# An antibody Fv against a YslB family protein from Exiguobacterium

The starting design was an antibody Fv that sat across helices and loops of its target, a YslB family protein from Exiguobacterium. All structures and binding effects here are model predictions, not experimental findings.

Target sequence: MSQPTFAIELLRDYVLTDLLGDDYAQVIYWSGKRVARKFPIMTNDELSAFFIEAGWGQLTLLKEKGNKFLFELVPPPSTQEKATGYHQLEAGFLAEQIAGRFQCVAEATPM

Starting design: VH: EVQLQQSGAELVRPGASVKLSCTASGFTFSLYIVHWVKQRPEQGLEWIGRINAYNGDTRYAPKFQDKATITADTSSNTAYLQLSSLTSEDTAVYYCTRPEISPDTYKEYWGQGTTLTVSS VL: DIQMTQTTSSLSASLGDRVTISCRASQDIKNTLNWYQQKPDGTVKLLIYYTSRLTSGVPSRFSGSGSGTDYSLTISNLEQEDIATYFCQQVYSSPWTFGGGTKVEIK

Folding the sequences together gives this model.
């Protein structure tokens, strides 16, 4: 479902960045983990569908080796040029979904 | 009210093809992922495959790779299961299922089932 | 493919009994295990996801437990409406295989 781009941009880009200041990347990463705990997801297919529905872009699992997962996120055009810390929300969400699925502690590093 | 409404019972001949449908309504935080499941008498449930309706991507259990084709029409909220080269082994009840994202819980809805009978 | 085994195909119990249904996976499935109820009329519902989490609307007399390869579903106080066949399903690795089912009947 499409969402109003301006409303999302206003909240994520201007309100939250102003409110959180220098702590933005760290706090938004942790917030992503909390959102993940709120919305249980069972499979990678459901995870990628959630990303589309949330307006976070197209998520693809590229590789799974042992206890490491490599995902590619292709963000919507409106967010592709955002600062590195912008997508920490998505990173925290993804980390917590993997942690819950495998009942372990997980951390994600956007590149 | 969330519903998955499946098409009616089918009686078909061996060698023919059939296309079953599953139409969704009432979903809110829904994921457009539809699974198909087969159940024969005295046998368990068998996962056939699924479609991600957002991009059309499909996956099938190996047993059904050459038997089943899953498609979707997002404009009508309908998914389809096509079964080809029918044999008596395809006589079964077929279910569609779809997840719904909800805060603090995971939901999965099942259609009422479609009975397929393959008989000469 | 991961095989899911429910060794008990049918069991009989009295109303009010505690009933436990077992499910074993052929390999570790990391608790990615669902339980389904199929009523005699064919209606199928998800009861429990992720081994132990009840989906909304499911009575608290249902519970799930397990880890690794061994899982169970427990009905703490069997009621008439619980007469059904119960299936486990792993969603760890495609294909998402089901157990053979356990039919619960009243004595």
């Amino acid at each position: 479902m499409s969402q109003p781009t301006f409303a999302i941009e206003l909240l994520r880009d201007y309100v939250l960045t102003d409110l959180l200041g220098d702590d933005y990347a760290q706090v938004i990463y942790w917030s992503g983990k909390r959102v993940a705990r709120k919305f249980p997801i069972m499979t990678n297919d459901e995870l990628s569908a959630f990303f589309i529905e949330a307006g976070w872009g197209q998520l693809t699992l590229l590789k799974e080796k042992g206890n490491k997962f490599l995902f590619e996120l292709v963000p919507p055009p409106s967010t592709q040029e955002k600062a590195t810390g912008y997508h920490q929300l998505e990173a925290g969400f993804l980390a917590e979904q993997i942690a819950g699925r495998f009942q372990c502690v997980a951390e994600a590093t956007p590149m | 009210e969330v519903q998955l409404q499946q098409s009616g019972a089918e009686l078909v001949r061996p060698g023919a093809s059939v296309k079953l449908s599953c139409t969704a309504s009432g979903f809110t935080f829904s994921l457009y992922i539809v699974h198909w499941v087969k159940q024969r008498p005295e046998q368990g449930l068998e996962w056939i495959g699924r479609i991600n309706a957002y991009n059309g991507d499909t996956r099938y259990a190996p047993k059904f790779q050459d038997k089943a084709t899953i498609t979707a029409d997002t404009s009508s909220n309908t998914a389809y299961l096509q079964l080809s080269s029918l044999t008596s082994e395809d006589t079964a009840v077929y279910y569609c299922t779809r997840p719904e994202i909800s805060p603090d819980t995971y939901k999965e809805y099942w259609g009422q089932g479609t009975t397929l009978t393959v008989s000469s | 493919d991961i095989q899911m085994t429910q060794t008990t195909s049918s069991l009989s119990a009295s109303l009010g009994d505690r009933v436990t249904i077992s499910c074993r996976a052929s390999q570790d499935i990391k608790n990615t295990l669902n339980w389904y109820q199929q009523k005699p009329d064919g209606t199928v519902k998800l009861l429990i996801y992720y081994t132990s989490r009840l989906t909304s609307g499911v009575p608290s007399r249902f519970s799930g437990s397990g880890s690794g390869t061994d899982y169970s579903l427990t009905i703490s106080n069997l009621e008439q409406e619980d007469i059904a066949t119960y299936f486990c399903q792993q969603v760890y690795s495609s294909p998402w295989t089901f157990g053979g089912g356990t039919k619960v009947e009243i004595k």

Numbering runs sequentially along each chain rather than following an antibody scheme. The heavy chain covered the target's helix from D45 to E53, with CDR-H3 reaching over to K38, F39 and P40. The light chain met the target's P40, M42, T43 and G100 through Q103.

## CDR-H3 and the light-chain rim

The first candidate replaced heavy-chain D with T at position 104. The aspartate had packed against target K38, forming a salt bridge and a backbone-to-backbone hydrogen bond with it. Once this replacement was made, the predicted interaction was undermined. Threonine kept only the backbone bond, and heavy-chain P103 also lost K38. A branched, neutral side chain probably suited this lysine less well.

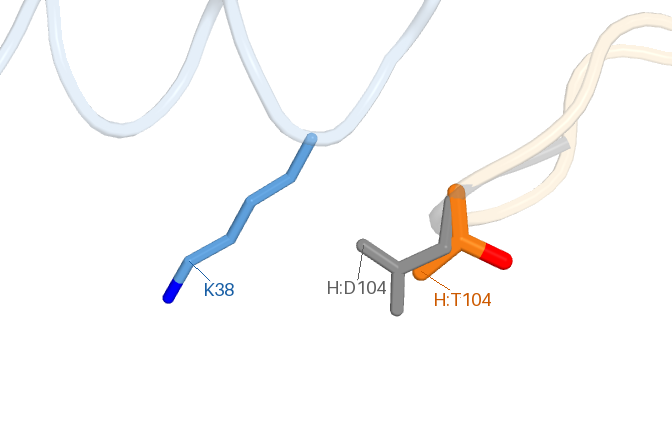
Heavy-chain D to T at position 104 beside target K38, with the old side chain gray, the new one orange and target residues blue. In every panel, a dashed line is a polar contact in that particular model; a bond that most other predictions lack is treated as absent in the text.

Next came heavy-chain Y to Q at position 106, where tyrosine had rested on target P40, M42 and E46 and hydrogen-bonded to E46. With glutamine in place, the target was predicted to be engaged far worse than by the best design so far. No reliable binding pose emerged. Glutamine can donate a hydrogen bond, but it presumably could not replace the ring's broad surface against proline and methionine.

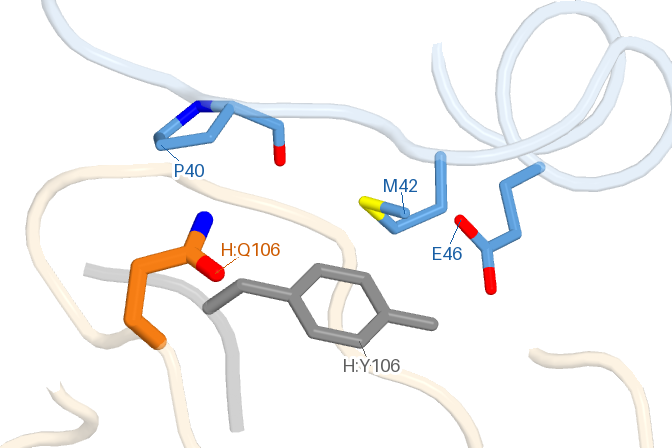
Heavy-chain Y to Q at position 106, overlaid on the earlier design's pose, with target P40, M42 and E46.

The binder was then altered by heavy-chain S to E at position 102, heavy-chain D to N at position 104 and light-chain Y to I at position 92. The serine had grazed target K38 through P40, the aspartate had paired with K38, and the tyrosine had rested on target F102. The modelled grip stayed about the same, and none of the replacements was kept.

Glutamate remained peripheral, asparagine retained only the backbone bond, and isoleucine made no steady contact. Heavy-chain I33 and P103 also lost target E46 and K38, respectively. The contacts do not explain the tie, but the salt bridge seemed dispensable in this combination.

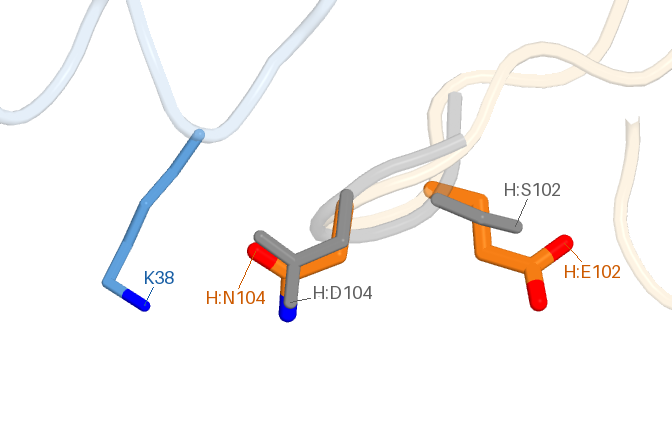
Heavy-chain D to N at position 104 and S to E at position 102, with target K38.

Light-chain K to W at position 30, where lysine had leaned on target F102, yielded a binder predicted to grip about as firmly as the best design so far. Tryptophan met the same residue, its ring apparently adding little, so lysine stayed.

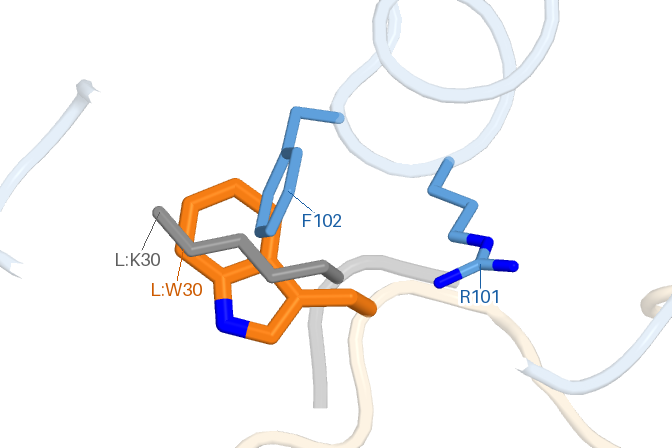
Light-chain K to W at position 30, with target R101 and F102.

Another candidate took heavy-chain Y to K at position 106, again replacing the ring that lay against target P40, M42 and E46. Once that was done, the computed interaction was severely undermined, and no dependable pose was found. Lysine could in principle pair with E46, but as with glutamine, a flexible polar chain seemed a poor substitute for an aromatic ring.

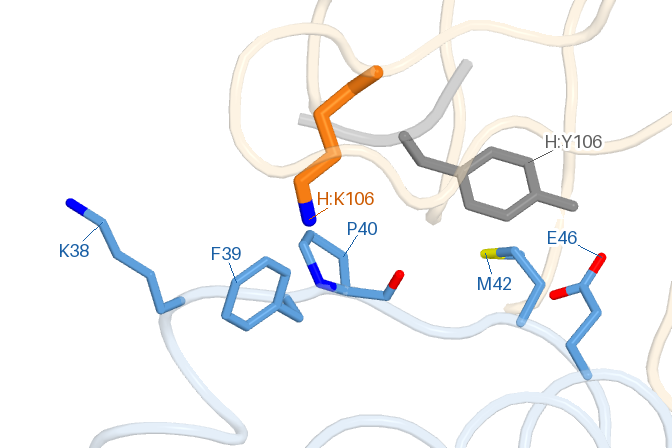
Heavy-chain Y to K at position 106, overlaid on the earlier design's pose, with target K38, F39, P40, M42 and E46.

## CDR-H2 and CDR-L2

Heavy-chain N to M at position 52 replaced a residue that had only brushed target D45 and S48. With methionine in place, predicted engagement was better, making this the best design so far. Methionine packed against target D45 and A49, although light-chain W96 lost target T43. The longer, nonpolar side chain probably reached helix surface that asparagine had left uncovered.

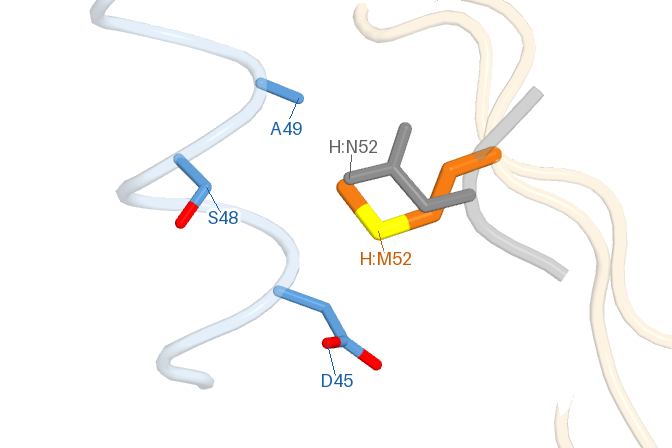
Heavy-chain N to M at position 52, with target D45, S48 and A49.

That design was altered by light-chain Y to N at position 50. By then, the tyrosine lay against target M42 and R101 and hydrogen-bonded to the backbone of I41. The predicted grip tightened, and the replacement was carried forward.

Asparagine packed on target M42 and hydrogen-bonded to the G100 backbone, while its own backbone bonded to Q103. Light-chain N31 gained contact with target Q103, and light-chain T32 and Y92 with F102. The smaller amide may have let the light chain settle closer.

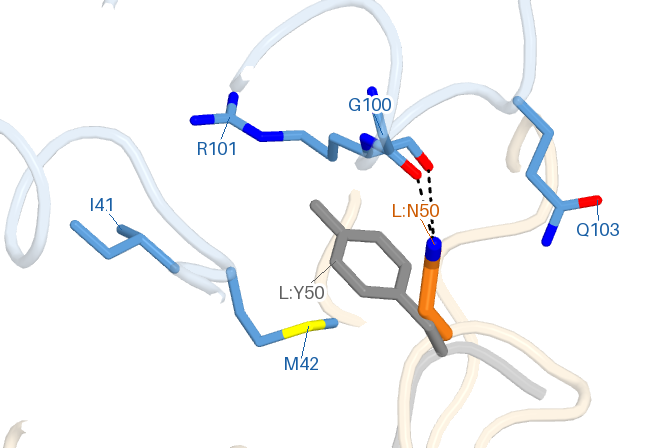
Light-chain Y to N at position 50, with target I41, M42, G100, R101 and Q103.

## CDR-L1 and the surrounding loops

One candidate combined heavy-chain Y to K at position 32, light-chain N to F at position 31 and light-chain V to L at position 91. The tyrosine had no consistent contact, the asparagine had packed on target Q103, and the valine had skimmed target M42 and T43. Together they yielded a binder predicted to grip more firmly, and all were kept.

Phenylalanine packed on Q103, while lysine and leucine only brushed target E53 and T43, respectively. Heavy-chain Y54 gained packing on target A49 and E53 and a hydrogen bond to E53. Better seating on that helix may have helped, but no single replacement can be credited.

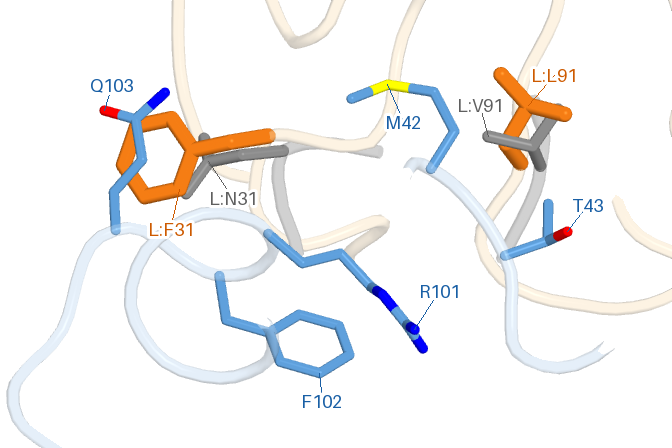
Light-chain N to F at position 31 and V to L at position 91, with target M42, T43, R101, F102 and Q103.

Light-chain T to V at position 32 changed a residue lying against target R101 and F102. Once it was made, the predicted interaction was essentially preserved. Valine, similar in shape, made the same contacts, suggesting that the hydroxyl mattered little. Threonine was retained.

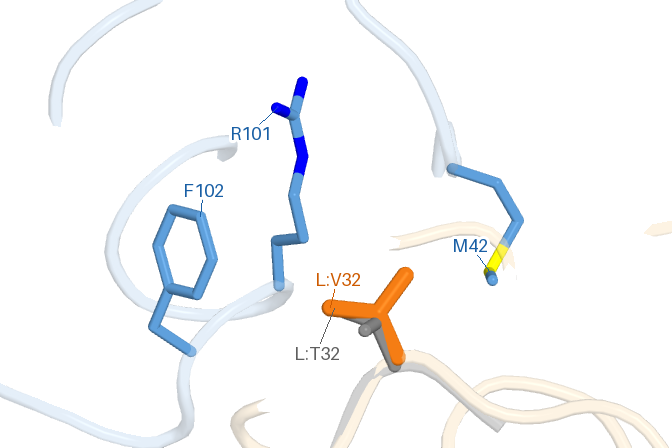
Light-chain T to V at position 32, with target M42, R101 and F102.

Then came heavy-chain P to D at position 99, heavy-chain S to A at position 102 and light-chain N to D at position 50. Proline had packed on target E46, serine had skimmed K38 through P40, and asparagine had touched M42 and R101 and bonded to G100 and Q103. With these in place, modelled engagement was far worse than for the best design so far.

Heavy-chain D99 put a negative charge beside target E46, and light-chain D50 lost the hydrogen bonds, merely grazing M42 and Q103. Alanine stayed peripheral, and heavy-chain Y54 stopped packing on target E53. Charge repulsion and the loss of the amide donor were both plausible causes, but could not be separated.

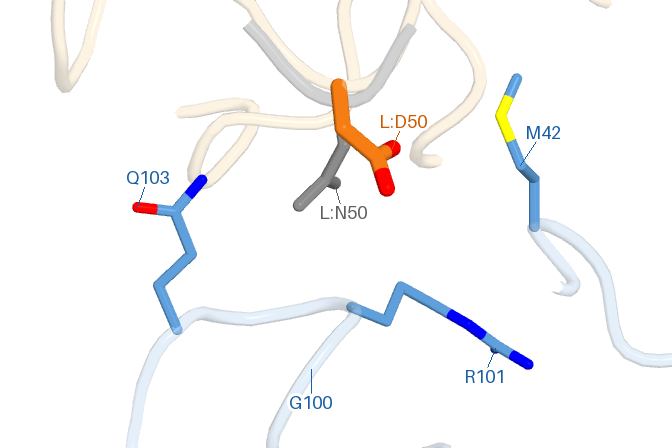
Light-chain N to D at position 50, with target M42, G100, R101 and Q103.

The light chain was next altered by F to D at position 31, Y to W at framework position 49 and Y to V at position 92. The old residues had rested on target Q103, on P40 and M42, and on F102, respectively. The predicted grip loosened.

Aspartate hydrogen-bonded to Q103, tryptophan kept the tyrosine's partners, and valine made no steady contact. Light-chain L91 gained target M42, but light-chain T32 lost R101 and F102, and heavy-chain Y106 lost P40. Thinner packing may have outweighed the new bond, though the blame cannot be assigned to one replacement.

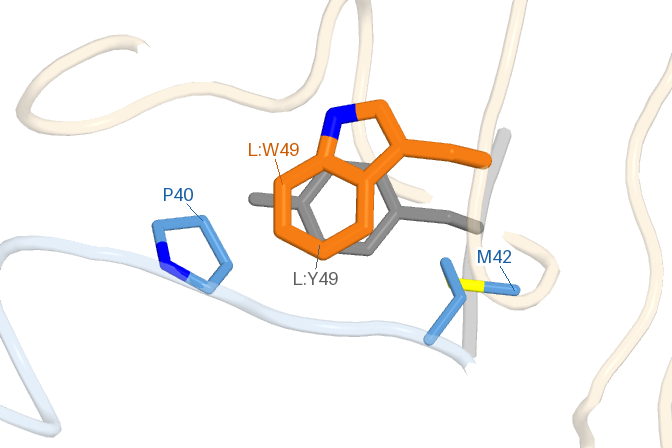
Light-chain Y to W at position 49, with target P40 and M42.

Light-chain N to Y at position 50 restored the original residue in place of the amide that had packed on target M42 and R101 and bonded to G100 and Q103. It yielded a binder predicted to grip less firmly than the best design so far.

Tyrosine bonded to the target's I41 backbone instead and packed on I41, M42 and R101. Light-chain L91 gained target M42 and T43, but light-chain T32 lost F102. This supported the idea that asparagine fitted the G100 to Q103 stretch better.

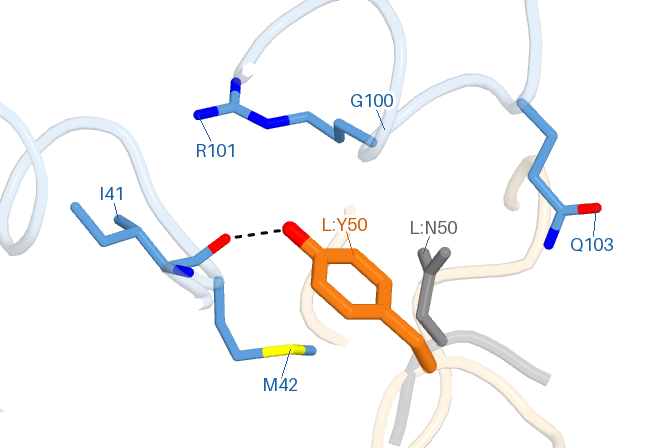
Light-chain N to Y at position 50, with target I41, M42, G100, R101 and Q103.

## The edges of the interface

Heavy-chain S to Y at position 30 replaced a residue that had scarcely reached target E53. Once it was made, the computed interaction remained about the same, so serine stayed. Tyrosine also only grazed E53, probably lying too far out to help. Heavy-chain L31 and R50 lost packing on target F50 and D45, respectively, at no evident cost.

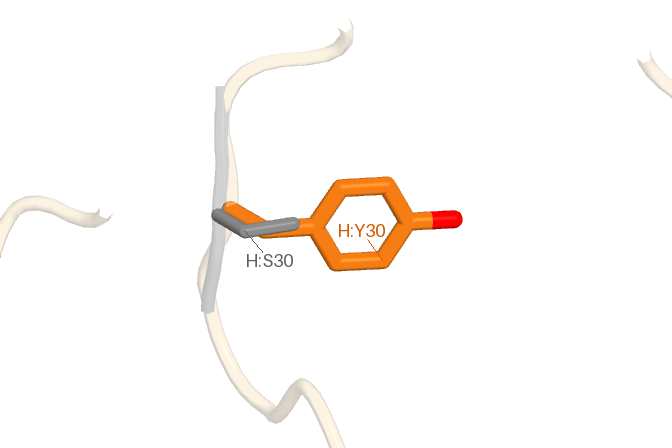
Heavy-chain S to Y at position 30, with no target residue near enough to draw.

Heavy-chain S to T at position 102 changed the serine skimming target K38 through P40. With threonine in place, predicted engagement matched the best design so far, which was left unchanged. Threonine only brushed K38 and F39, so its extra methyl group apparently found little to pack against.

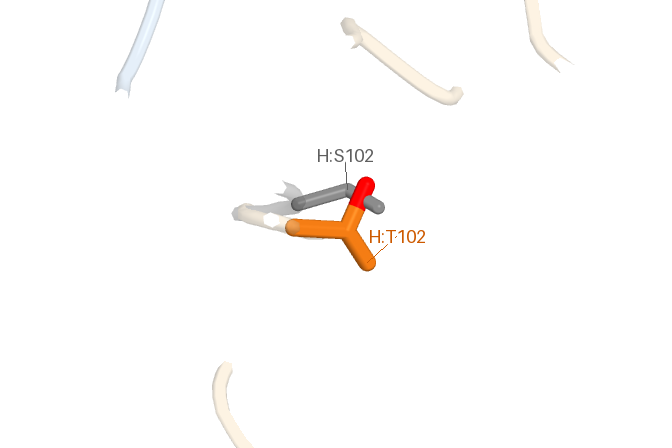
Heavy-chain S to T at position 102, with no target residue near enough to draw.

The binder was also altered by light-chain K to S at position 30, where lysine had rested on target F102. Its modelled grip was roughly unchanged, and lysine was kept. Serine still met F102, though heavy-chain Y106 lost target P40. Together with the tryptophan result, this suggested that neither size nor charge mattered much here.

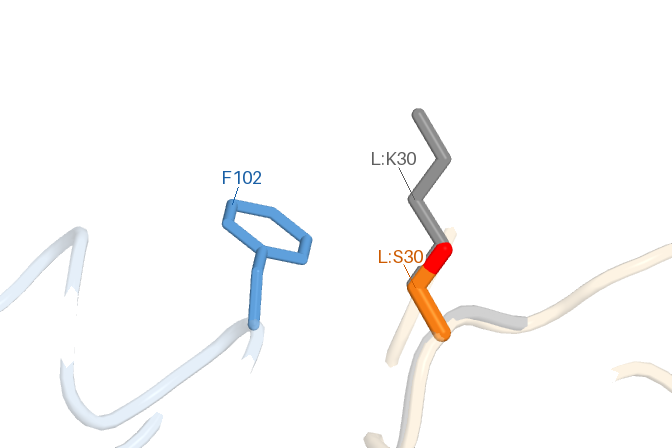
Light-chain K to S at position 30, with target F102.

## The whole interface

The best design overall carried heavy-chain Y to K at position 32 and N to M at position 52, plus light-chain N to F at position 31, Y to N at position 50 and V to L at position 91. It was predicted to bind far better than the start, with a confidently modelled interface.

Final design: VH: EVQLQQSGAELVRPGASVKLSCTASGFTFSLKIVHWVKQRPEQGLEWIGRIMAYNGDTRYAPKFQDKATITADTSSNTAYLQLSSLTSEDTAVYYCTRPEISPDTYKEYWGQGTTLTVSS VL: DIQMTQTTSSLSASLGDRVTISCRASQDIKFTLNWYQQKPDGTVKLLIYNTSRLTSGVPSRFSGSGSGTDYSLTISNLEQEDIATYFCQQLYSSPWTFGGGTKVEIK

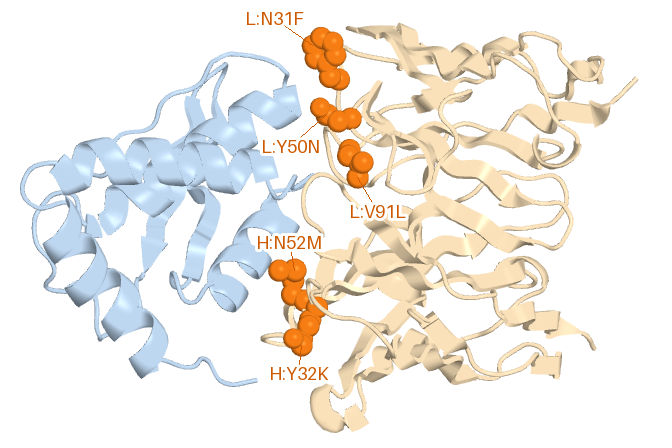
The final complex, with the target pale blue, the binder pale orange and the side chains that differ from the start as orange spheres.

For this target, the predictions favored an aromatic heavy-chain Y106 across target P40, M42 and E46, a nonpolar heavy-chain M52 against the D45 helix, and a small neutral amide at light-chain position 50 for the G100 backbone. Heavy-chain D104 was preferred to threonine beside target K38, although asparagine was tolerated in combination.

Heavy-chain L31, I33 and I101 supplied nonpolar packing, while heavy-chain R50 and Y54 bonded to target D45 and E53, but none was varied. Position 30 on either chain, heavy-chain position 102 and light-chain position 32 tolerated the replacements tried singly. The predictions argued against flexible polar side chains at heavy-chain position 106 and tyrosine at light-chain position 50. More tentatively, since these came together, they argued against acids at heavy-chain position 99, beside target E46, and at light-chain position 50.